The target is a ChrR-like cupin domain-containing protein, and the sequence used here may cover just one domain of it. The site is made of loops, where an exposed tyrosine sits among prolines, valines and glycines, with charged residues nearby. A 93-residue minibinder meets these loops mainly with its beta strands.

Target sequence: MPVTKEHREFHAIAMSGDGWQLPEGYKPGGGVDEKILSGSLDPEQRQGSRTRLLRFQPGVFTTKPFVHDYWEEVFLLEGDLTVGNDEEGNGGEAFVAPTYACRPPGVYHGPFKSEGGCLLLEIHYYDPA

Starting binder: NEFRLKGPKEFKAEKDGEKVRVWVAQTRDDKLSAYIMIDGKPYYPGMADIKNEEGYISAEYKKDNTNIKIEVYENSLKIEIGDDSYDLEEVKN

In silico complex, binder last:
Amino acid sequence: MPVTKEHREFHAIAMSGDGWQLPEGYKPGGGVDEKILSGSLDPEQRQGSRTRLLRFQPGVFTTKPFVHDYWEEVFLLEGDLTVGNDEEGNGGEAFVAPTYACRPPGVYHGPFKSEGGCLLLEIHYYDPA
Amino acid sequence: NEFRLKGPKEFKAEKDGEKVRVWVAQTRDDKLSAYIMIDGKPYYPGMADIKNEEGYISAEYKKDNTNIKIEVYENSLKIEIGDDSYDLEEVKN
């Protein structure tokens, strides 16, 4: 199945229910969810692009860093995000919206914490063939 | 046949109350990406070219004027951070 994005004009985005789901690599019930806005990735073929919202509830933190083989661009749209906290959610460097990150394939990042909750816009893609 | 990581791996040790955790991943262009946490403080050495050795791979990094060397074996990892050295065991998932 080809991995492409469909044309979609401006529309209201529901911030509850409708399409909010557990993102890959996050604990069930851990207070992080995602909503895919467009596209998809095919890791076996190393193809595609995906745009998503990622949301942390207030007080949520993760305990391990993340790594993946696709590019990731991230814009903090709302709230706060701390990067590099320990296993107990302490420490790290705090940022407030707006801020931006660009991660080439293979770059470790995280762990992450949000004290007040946050909303991120994320763009994932493999290099074109 | 070269030694090659088949995915991201985590290694850990505790030495004299100091907790060391290291994550490594081999990229498709043969760099070793690394993340280091010592007593809850992260160190991000980034990615470095892999040197293939007999039975292991190694990479060298420079972070904030500190030399870091990582050697990855089948089930263990050795890391040198400046004058400090740690032997870590793989965390099985």

Nothing here is measured: the structures are predictions, and each outcome reflects how the predicting model scores the interface. Every variant is built on the best design so far, called the reference, and compared with it. Substitutions are always in the binder.

## Position 47

The first variant has glutamate in place of Met47, a fourth-strand residue that rests on the target's Gly106. The score is essentially unchanged, and the reference stays. Glu47 leans on the target's Val107 instead, suggesting that this spot accepts a long, flexible side chain even when it is charged.

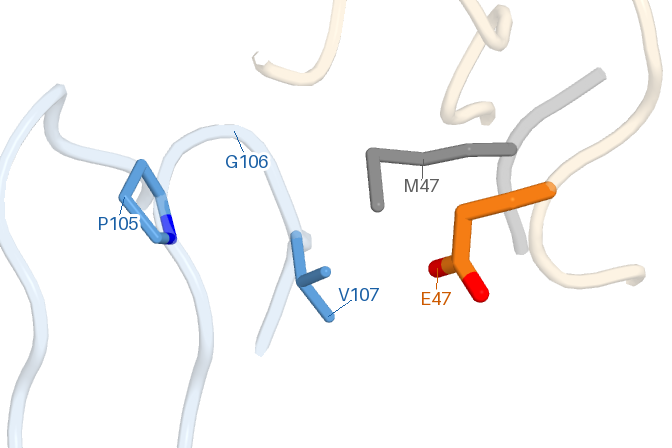
Glutamate in place of Met47 near the target's Pro105, Gly106 and Val107, with the old side chain gray, the new one orange and the target's residues blue. Here and below, any dashes link polar atoms that lie close in one sampled model; the text counts only contacts that most of the models share.

## Positions 35 and 40

Threonine goes in place of Tyr35, and valine in place of Gly40. From the third strand, Tyr35 packs against the target's Pro65, Tyr108, Gly110 and Pro111 and hydrogen-bonds to the Gly110 backbone. Gly40, in a loop, grazes the target's Gly84 and Asp86.

This variant is far inferior by the score, and the model cannot place it reliably. Threonine probably cannot span the surface that the tyrosine ring covered, though valine could also strain a loop built around glycine.

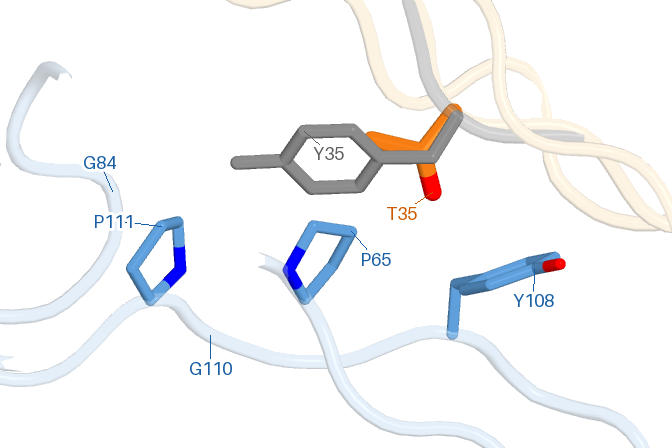
Threonine in place of Tyr35, laid onto the earlier design's pose, with the target's Pro65, Tyr108, Gly110 and Pro111.

## Position 37

Next comes isoleucine in place of Met37, which lies against the target's Asp86 from the third strand. By the score, the result is far inferior, with no dependable binding pose. Both residues are hydrophobic, so shape is the likely problem: isoleucine branches close to the backbone, while methionine is slender and can bend to fit.

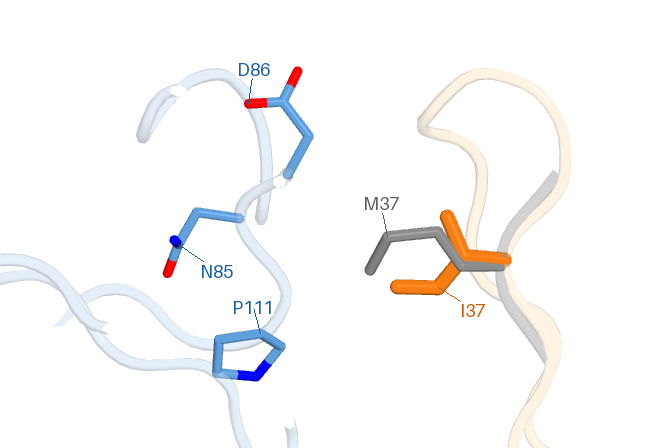
Isoleucine in place of Met37, laid onto the earlier design's pose, with the target's Asn85, Asp86 and Pro111.

## Positions 24 and 42

This variant has isoleucine in place of Val24 and histidine in place of Pro42. Val24, on the second strand, makes a backbone hydrogen bond with the target's Tyr108. Pro42, on the fourth, sits against the target's Gly84.

The pair proves far inferior by the score. Ile24 keeps the backbone bond and His42 adds one to the target's Gly84, but Tyr35 loses its hydrogen bond and Glu10 its salt bridge with the target's Lys64. Replacing the compact proline may shift the binder, although either substitution could be responsible.

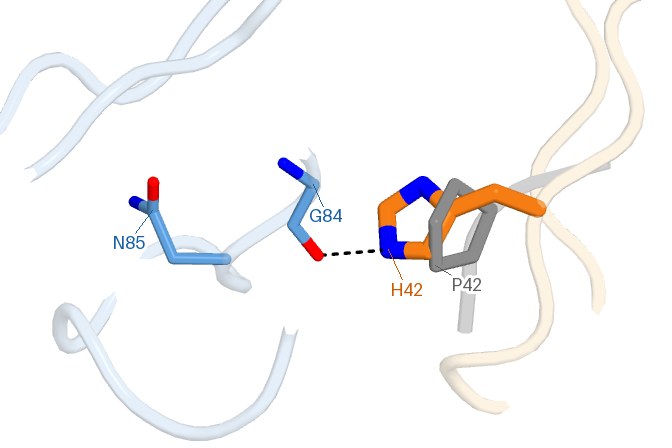
Histidine in place of Pro42, beside the target's Gly84 and Asn85.

## Position 19

Here leucine stands in place of Lys19, a second-strand residue that forms a salt bridge with the target's Glu87. The score hardly moves, so the reference is retained. Leu19 finds no lasting contact. The lysine's bridge appears dispensable, perhaps because the binder's Arg21 pairs with the same glutamate.

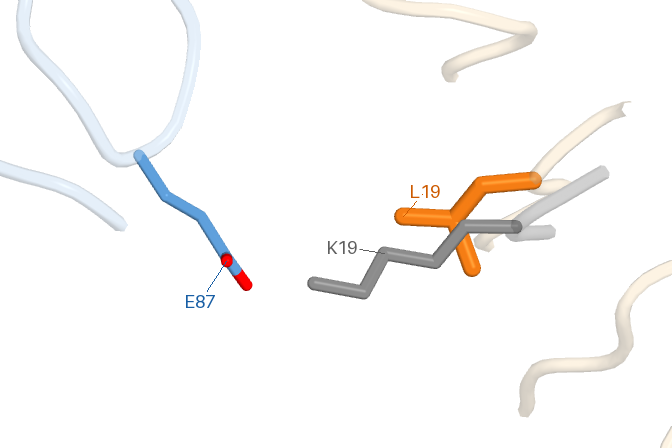
Leucine in place of Lys19, with the target's Glu87.

## Positions 10 and 33

Tryptophan in place of Glu10 is combined with leucine in place of Ser33. Glu10, on the first strand, pairs with the target's Lys64. Ser33, on the third, hydrogen-bonds to the backbone of the target's Gly106 and touches Tyr108.

The score rates this variant far inferior, and its pose is uncertain. Leucine cannot make serine's side-chain hydrogen bond and may be too bulky so near the target's backbone. Tryptophan also removes a charge pair, and the two effects cannot be separated.

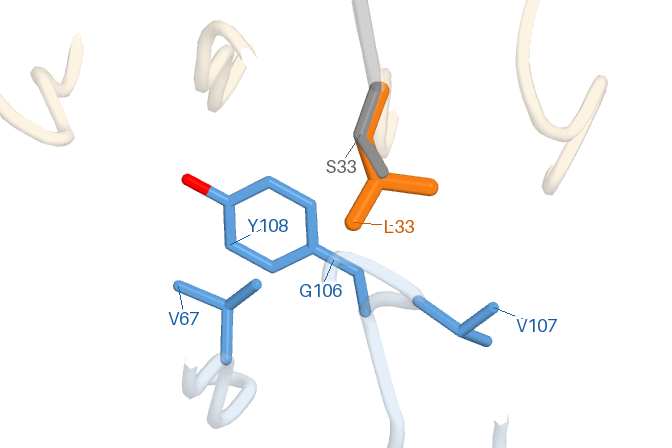
Leucine in place of Ser33, laid onto the earlier design's pose, with the target's Val67, Gly106, Val107 and Tyr108.

## Positions 28 and 40

Two loops change, with lysine in place of Arg28 and alanine in place of Gly40. Arg28 packs against the target's Arg46 despite their like charges, while Gly40 brushes the target's Gly84 and Asp86.

The variant is inferior by the score. Lys28 keeps the repulsion but loses the packing, Ala40 only grazes the target's Asp86, and Met37 leaves that aspartate. Arginine's flat tip may stack in a way lysine cannot, or the loop at position 40 may need glycine's flexibility.

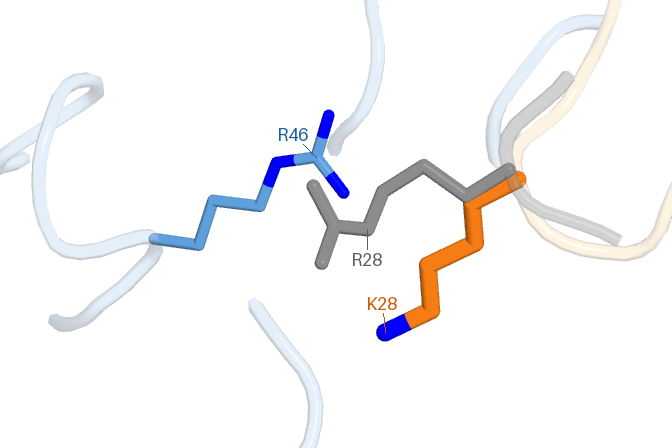
Lysine in place of Arg28, near the target's Arg46.

## Positions 8 and 19

Arginine goes in place of Pro8, a loop residue touching the target's Val67, and glutamate in place of Lys19, the partner of the target's Glu87. Together they are inferior by the score.

Arg8 still touches the valine, but Glu19 has no stable partner, and both Glu10's salt bridge and Tyr35's hydrogen bond disappear. Since leucine was tolerated at 19, losing the lysine's bridge is an unlikely explanation. Repulsion between glutamates or a loosened loop at position 8 is more plausible.

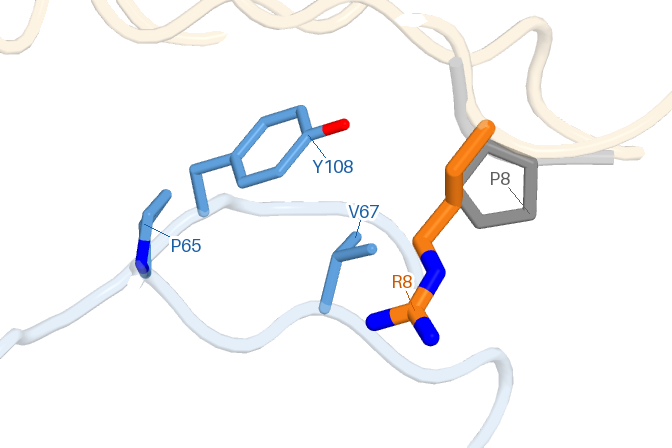
Arginine in place of Pro8, with the target's Pro65, Val67 and Tyr108.

## Position 19 again

Now arginine is tried in place of Lys19, which bridges to the target's Glu87. This variant is superior by the score and becomes the reference.

Arg19 keeps the salt bridge. Met37 moves from the target's Asp86 to Glu87, and Gly40 gains a backbone-to-backbone hydrogen bond with that glutamate. Arginine's longer reach and broader charged tip may settle this target loop against the binder in a way that neither lysine nor leucine does.

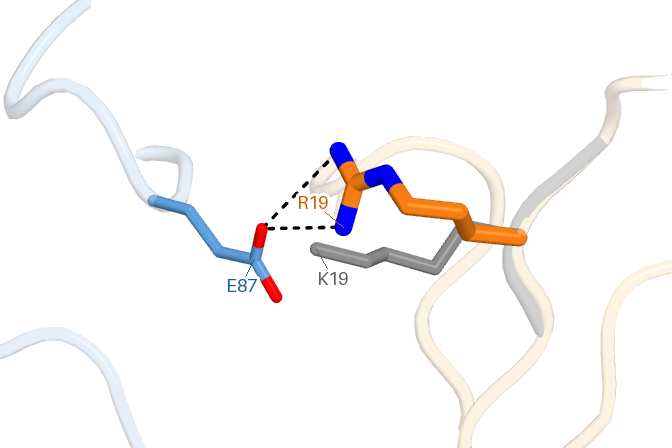
Arginine in place of Lys19 beside the target's Glu87, with the old binder laid onto the new pose.

## Positions 25 and 39

This variant carries valine in place of Ala25 and asparagine in place of Asp39. Ala25, on the second strand, touches the target's Val67 and Tyr108, while Asp39 sits in a loop with no steady contact.

The score finds the pair superior, and both are carried forward. The contacts do not explain why: Val25 touches only the tyrosine, Asn39 stays unengaged, and Glu10's salt bridge and a hydrogen bond from Tyr44 to the target's Tyr108 are lost. Valine may suit the strand, or removing a negative charge may help near the target's acidic loop.

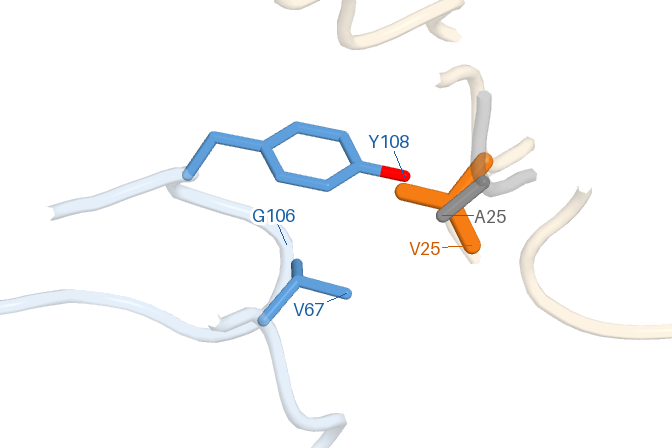
Valine in place of Ala25, with the target's Val67, Gly106 and Tyr108.

## Position 2

Leucine is put in place of Glu2, a loop residue with no regular target contact. The score stays level, and the reference stands. Leu2 makes no contact either, as expected away from the interface.

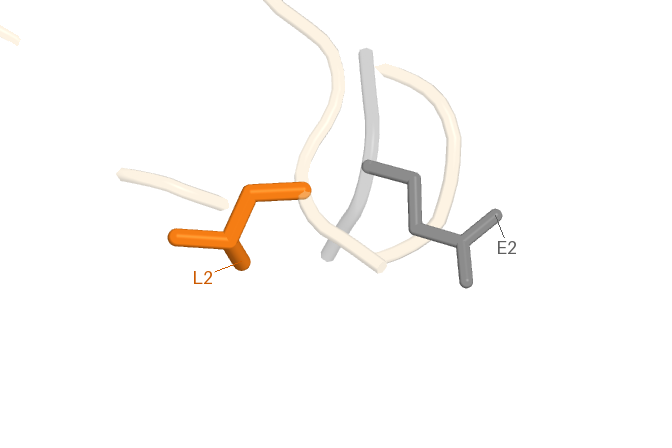
Leucine in place of Glu2, with no target residue close enough to be drawn.

## Position 41

Phenylalanine in place of Lys41 alters a fourth-strand residue that only skims the target's Asp86. The variant comes out inferior by the score. Phe41 does pack against the aspartate, but Pro42 loses touch with the target's Pro111. A nonpolar ring is probably a poorer neighbour for a carboxylate than a positive lysine is.

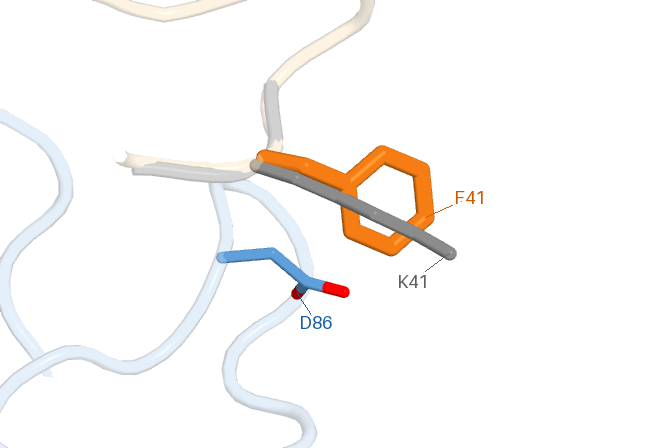
Phenylalanine in place of Lys41, beside the target's Asp86.

## Positions 24 and 42 again

Phenylalanine goes in place of both Val24 and Pro42. Val24 has its backbone bond to the target's Tyr108, and Pro42 now nestles among the target's Gly84, Asn85, Asp86 and Pro111.

By the score, this variant is inferior. Phe24 keeps the backbone bond, but Phe42 touches only the target's Gly84 and Pro111, and Gly40's hydrogen bond breaks. A large ring at 42 may push the acidic loop away, though position 24 again changes alongside it.

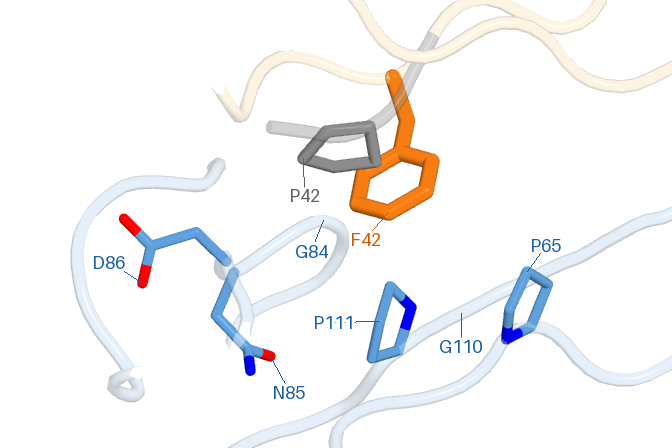
Phenylalanine in place of Pro42, with the target's Gly84, Asn85, Asp86 and Pro111.

## Positions 39 and 44

Aspartate returns in place of Asn39, which has no steady contact, and phenylalanine goes in place of Tyr44, a fourth-strand residue lying against the target's Val107 and Tyr108. The result is far inferior by the score.

Phe44 merely grazes the target's Tyr108 and Gly110, and Asp39 remains unengaged. Gly40's hydrogen bond and Met37's packing on the target's Pro111 are gone. The missing hydroxyl may matter, as may the restored charge near the target's acidic loop.

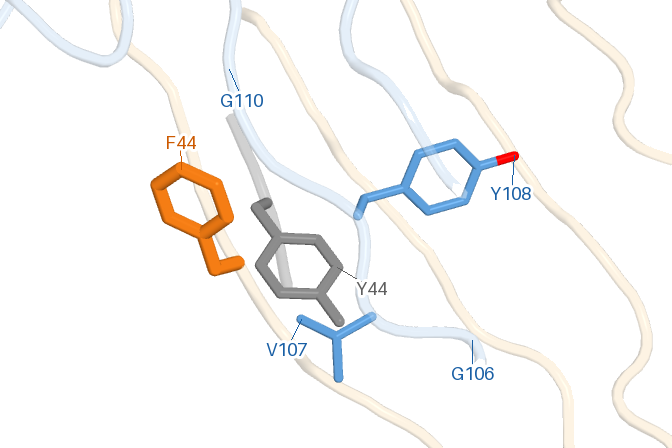
Phenylalanine in place of Tyr44, with the target's Gly106, Val107, Tyr108 and Gly110.

## Positions 45 and 52

Glutamine stands in place of Pro45 on the fourth strand, and histidine in place of Asn52 on the fifth. Neither original residue has a consistent target contact. Superior by the score, this variant takes over as the reference.

Gln45 hydrogen-bonds to the backbone of the target's Tyr108, while His52 makes no contact. Glu10 regains its salt bridge and Lys41 packs against the target's Asp86, though Tyr44 loses its packing. The new bond, a strand freed of proline or an indirect effect of histidine could each contribute.

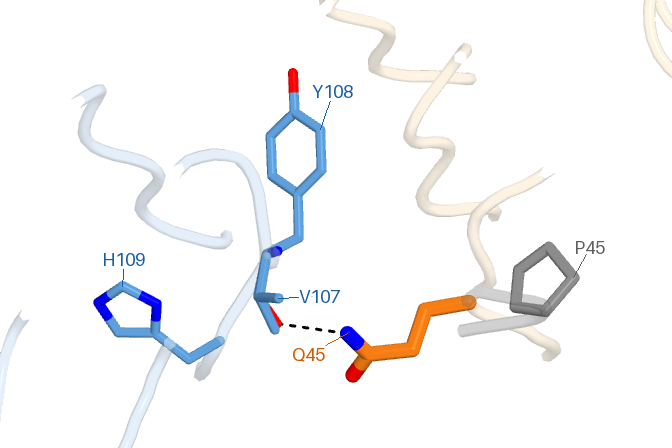
Glutamine in place of Pro45, with the target's Val107, Tyr108 and His109.

## Positions 24 and 25

Leucine in place of Val24 accompanies tyrosine in place of Val25. Both valines meet the target's Tyr108, the first through a backbone bond and the second by packing. The score shows no real difference, and neither substitution is kept. Leu24 preserves the bond, and Tyr25 extends its reach to the target's Val67 and Gly106. There seems to be room for a ring, but little reward.

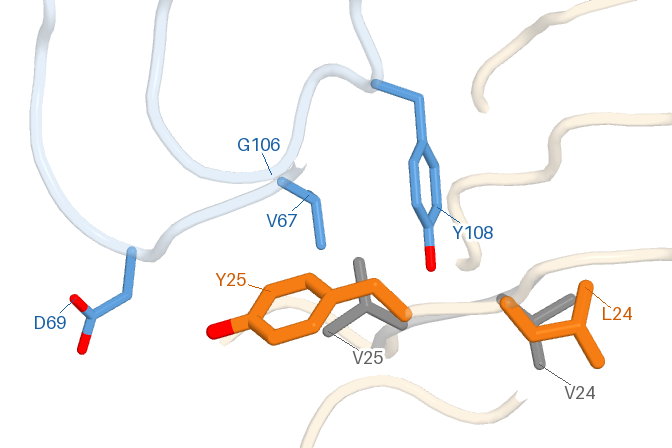
Tyrosine in place of Val25 and leucine in place of Val24, with the target's Val67, Asp69, Gly106 and Tyr108.

## Position 45

Alanine in place of Gln45 trims the residue that hydrogen-bonds to the backbone of the target's Tyr108. The variant is about even with the reference, which stays. Ala45 has no lasting contact, so that bond appears unnecessary. The earlier gain more likely came from removing proline, from His52, or from both.

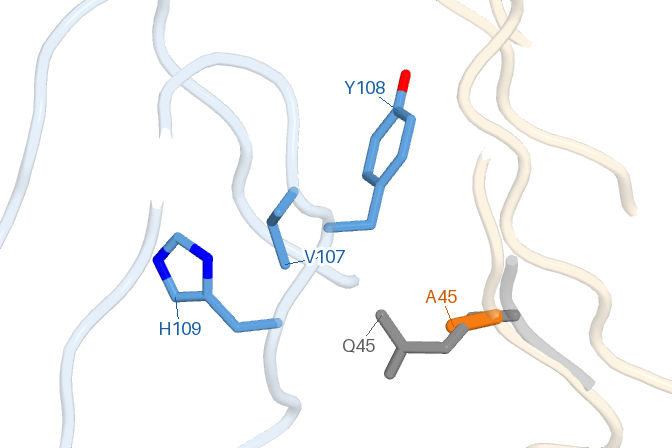
Alanine in place of Gln45, with the target's Val107, Tyr108 and His109.

## Position 24

Methionine is tried in place of Val24, whose link to the target's Tyr108 is a backbone bond. The score is much the same, and valine stays. Met24 keeps the bond, as every residue tried here does. This tolerance hints that position 42 caused the earlier paired setbacks, although isoleucine and phenylalanine were never tested alone at 24.

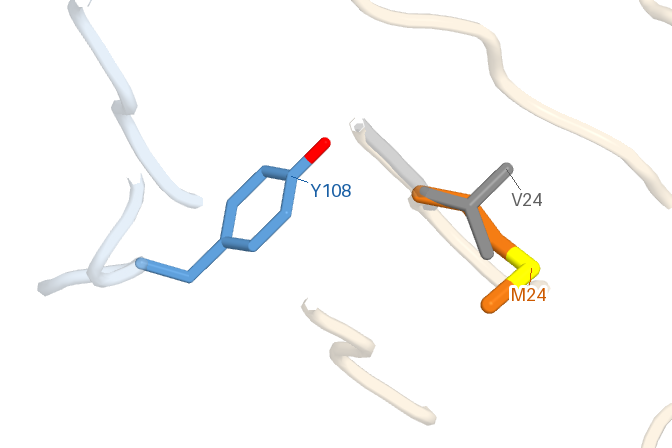
Methionine in place of Val24, beside the target's Tyr108.

## Position 25

Phenylalanine goes in place of Val25, which packs against the target's Tyr108. The score is neither superior nor inferior to any real degree, leaving the reference as it is. Phe25 also reaches the target's Val67, Asp69 and Gly106. As with tyrosine, a broader footprint does not improve predicted binding, perhaps because valine already covers what is useful.

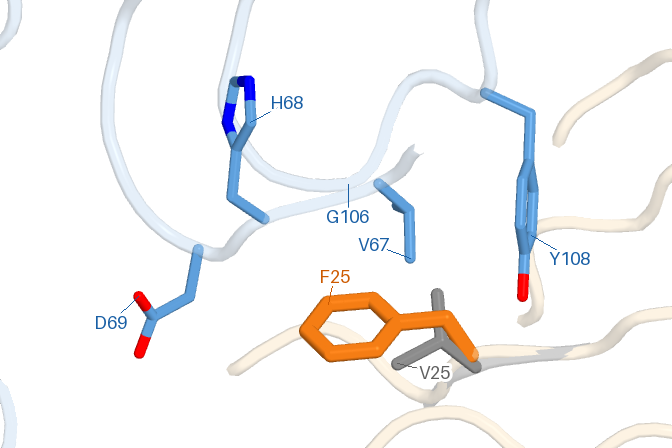
Phenylalanine in place of Val25, with the target's Val67, Asp69, Gly106 and Tyr108.

## What this target wants

The best design carries Arg19, Val25, Asn39, Gln45 and His52. It is far superior to the start by the score, and its interface is predicted with confidence.

Final binder: NEFRLKGPKEFKAEKDGERVRVWVVQTRDDKLSAYIMINGKPYYQGMADIKHEEGYISAEYKKDNTNIKIEVYENSLKIEIGDDSYDLEEVKN

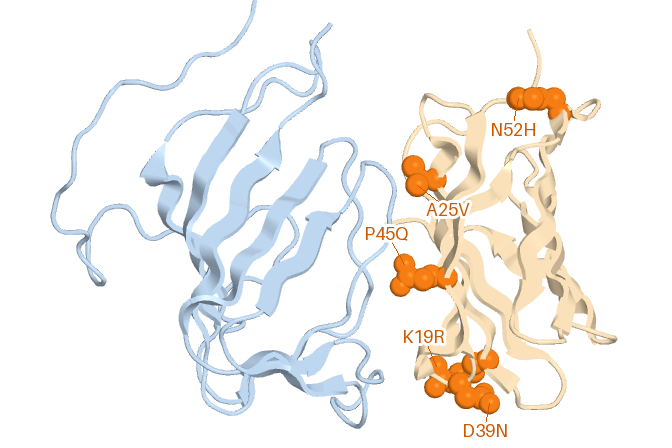
The whole final complex, with the target pale blue, the binder pale orange and the side chains that differ from the start as orange spheres.

The predictions favor a binder that surrounds the target's Tyr108. The binder's Trp23 and Tyr35 lay aromatic rings against it and the target's Pro65, Val25 adds hydrophobic packing, and position 24 supplies a backbone bond. Tyr35 and the small, polar Ser33 also hydrogen-bond to the target's backbone nearby.

At the target's acidic Asp86 and Glu87, the predictions favor arginine at binder position 19, alongside Arg21, with flexible methionine at 37 and lysine at 41. Gly40, Pro42 and Tyr44 look worth keeping, and proline at 45 worth replacing, though that evidence comes from paired substitutions. Positions 24, 25 and 47 accept some variety.

The clearest things to avoid are isoleucine at 37 and phenylalanine at 41, with bulk at 33 or 42 and negative charge near the acidic loop also suspect. On this surface, extra contacts alone do not bring stronger predicted binding.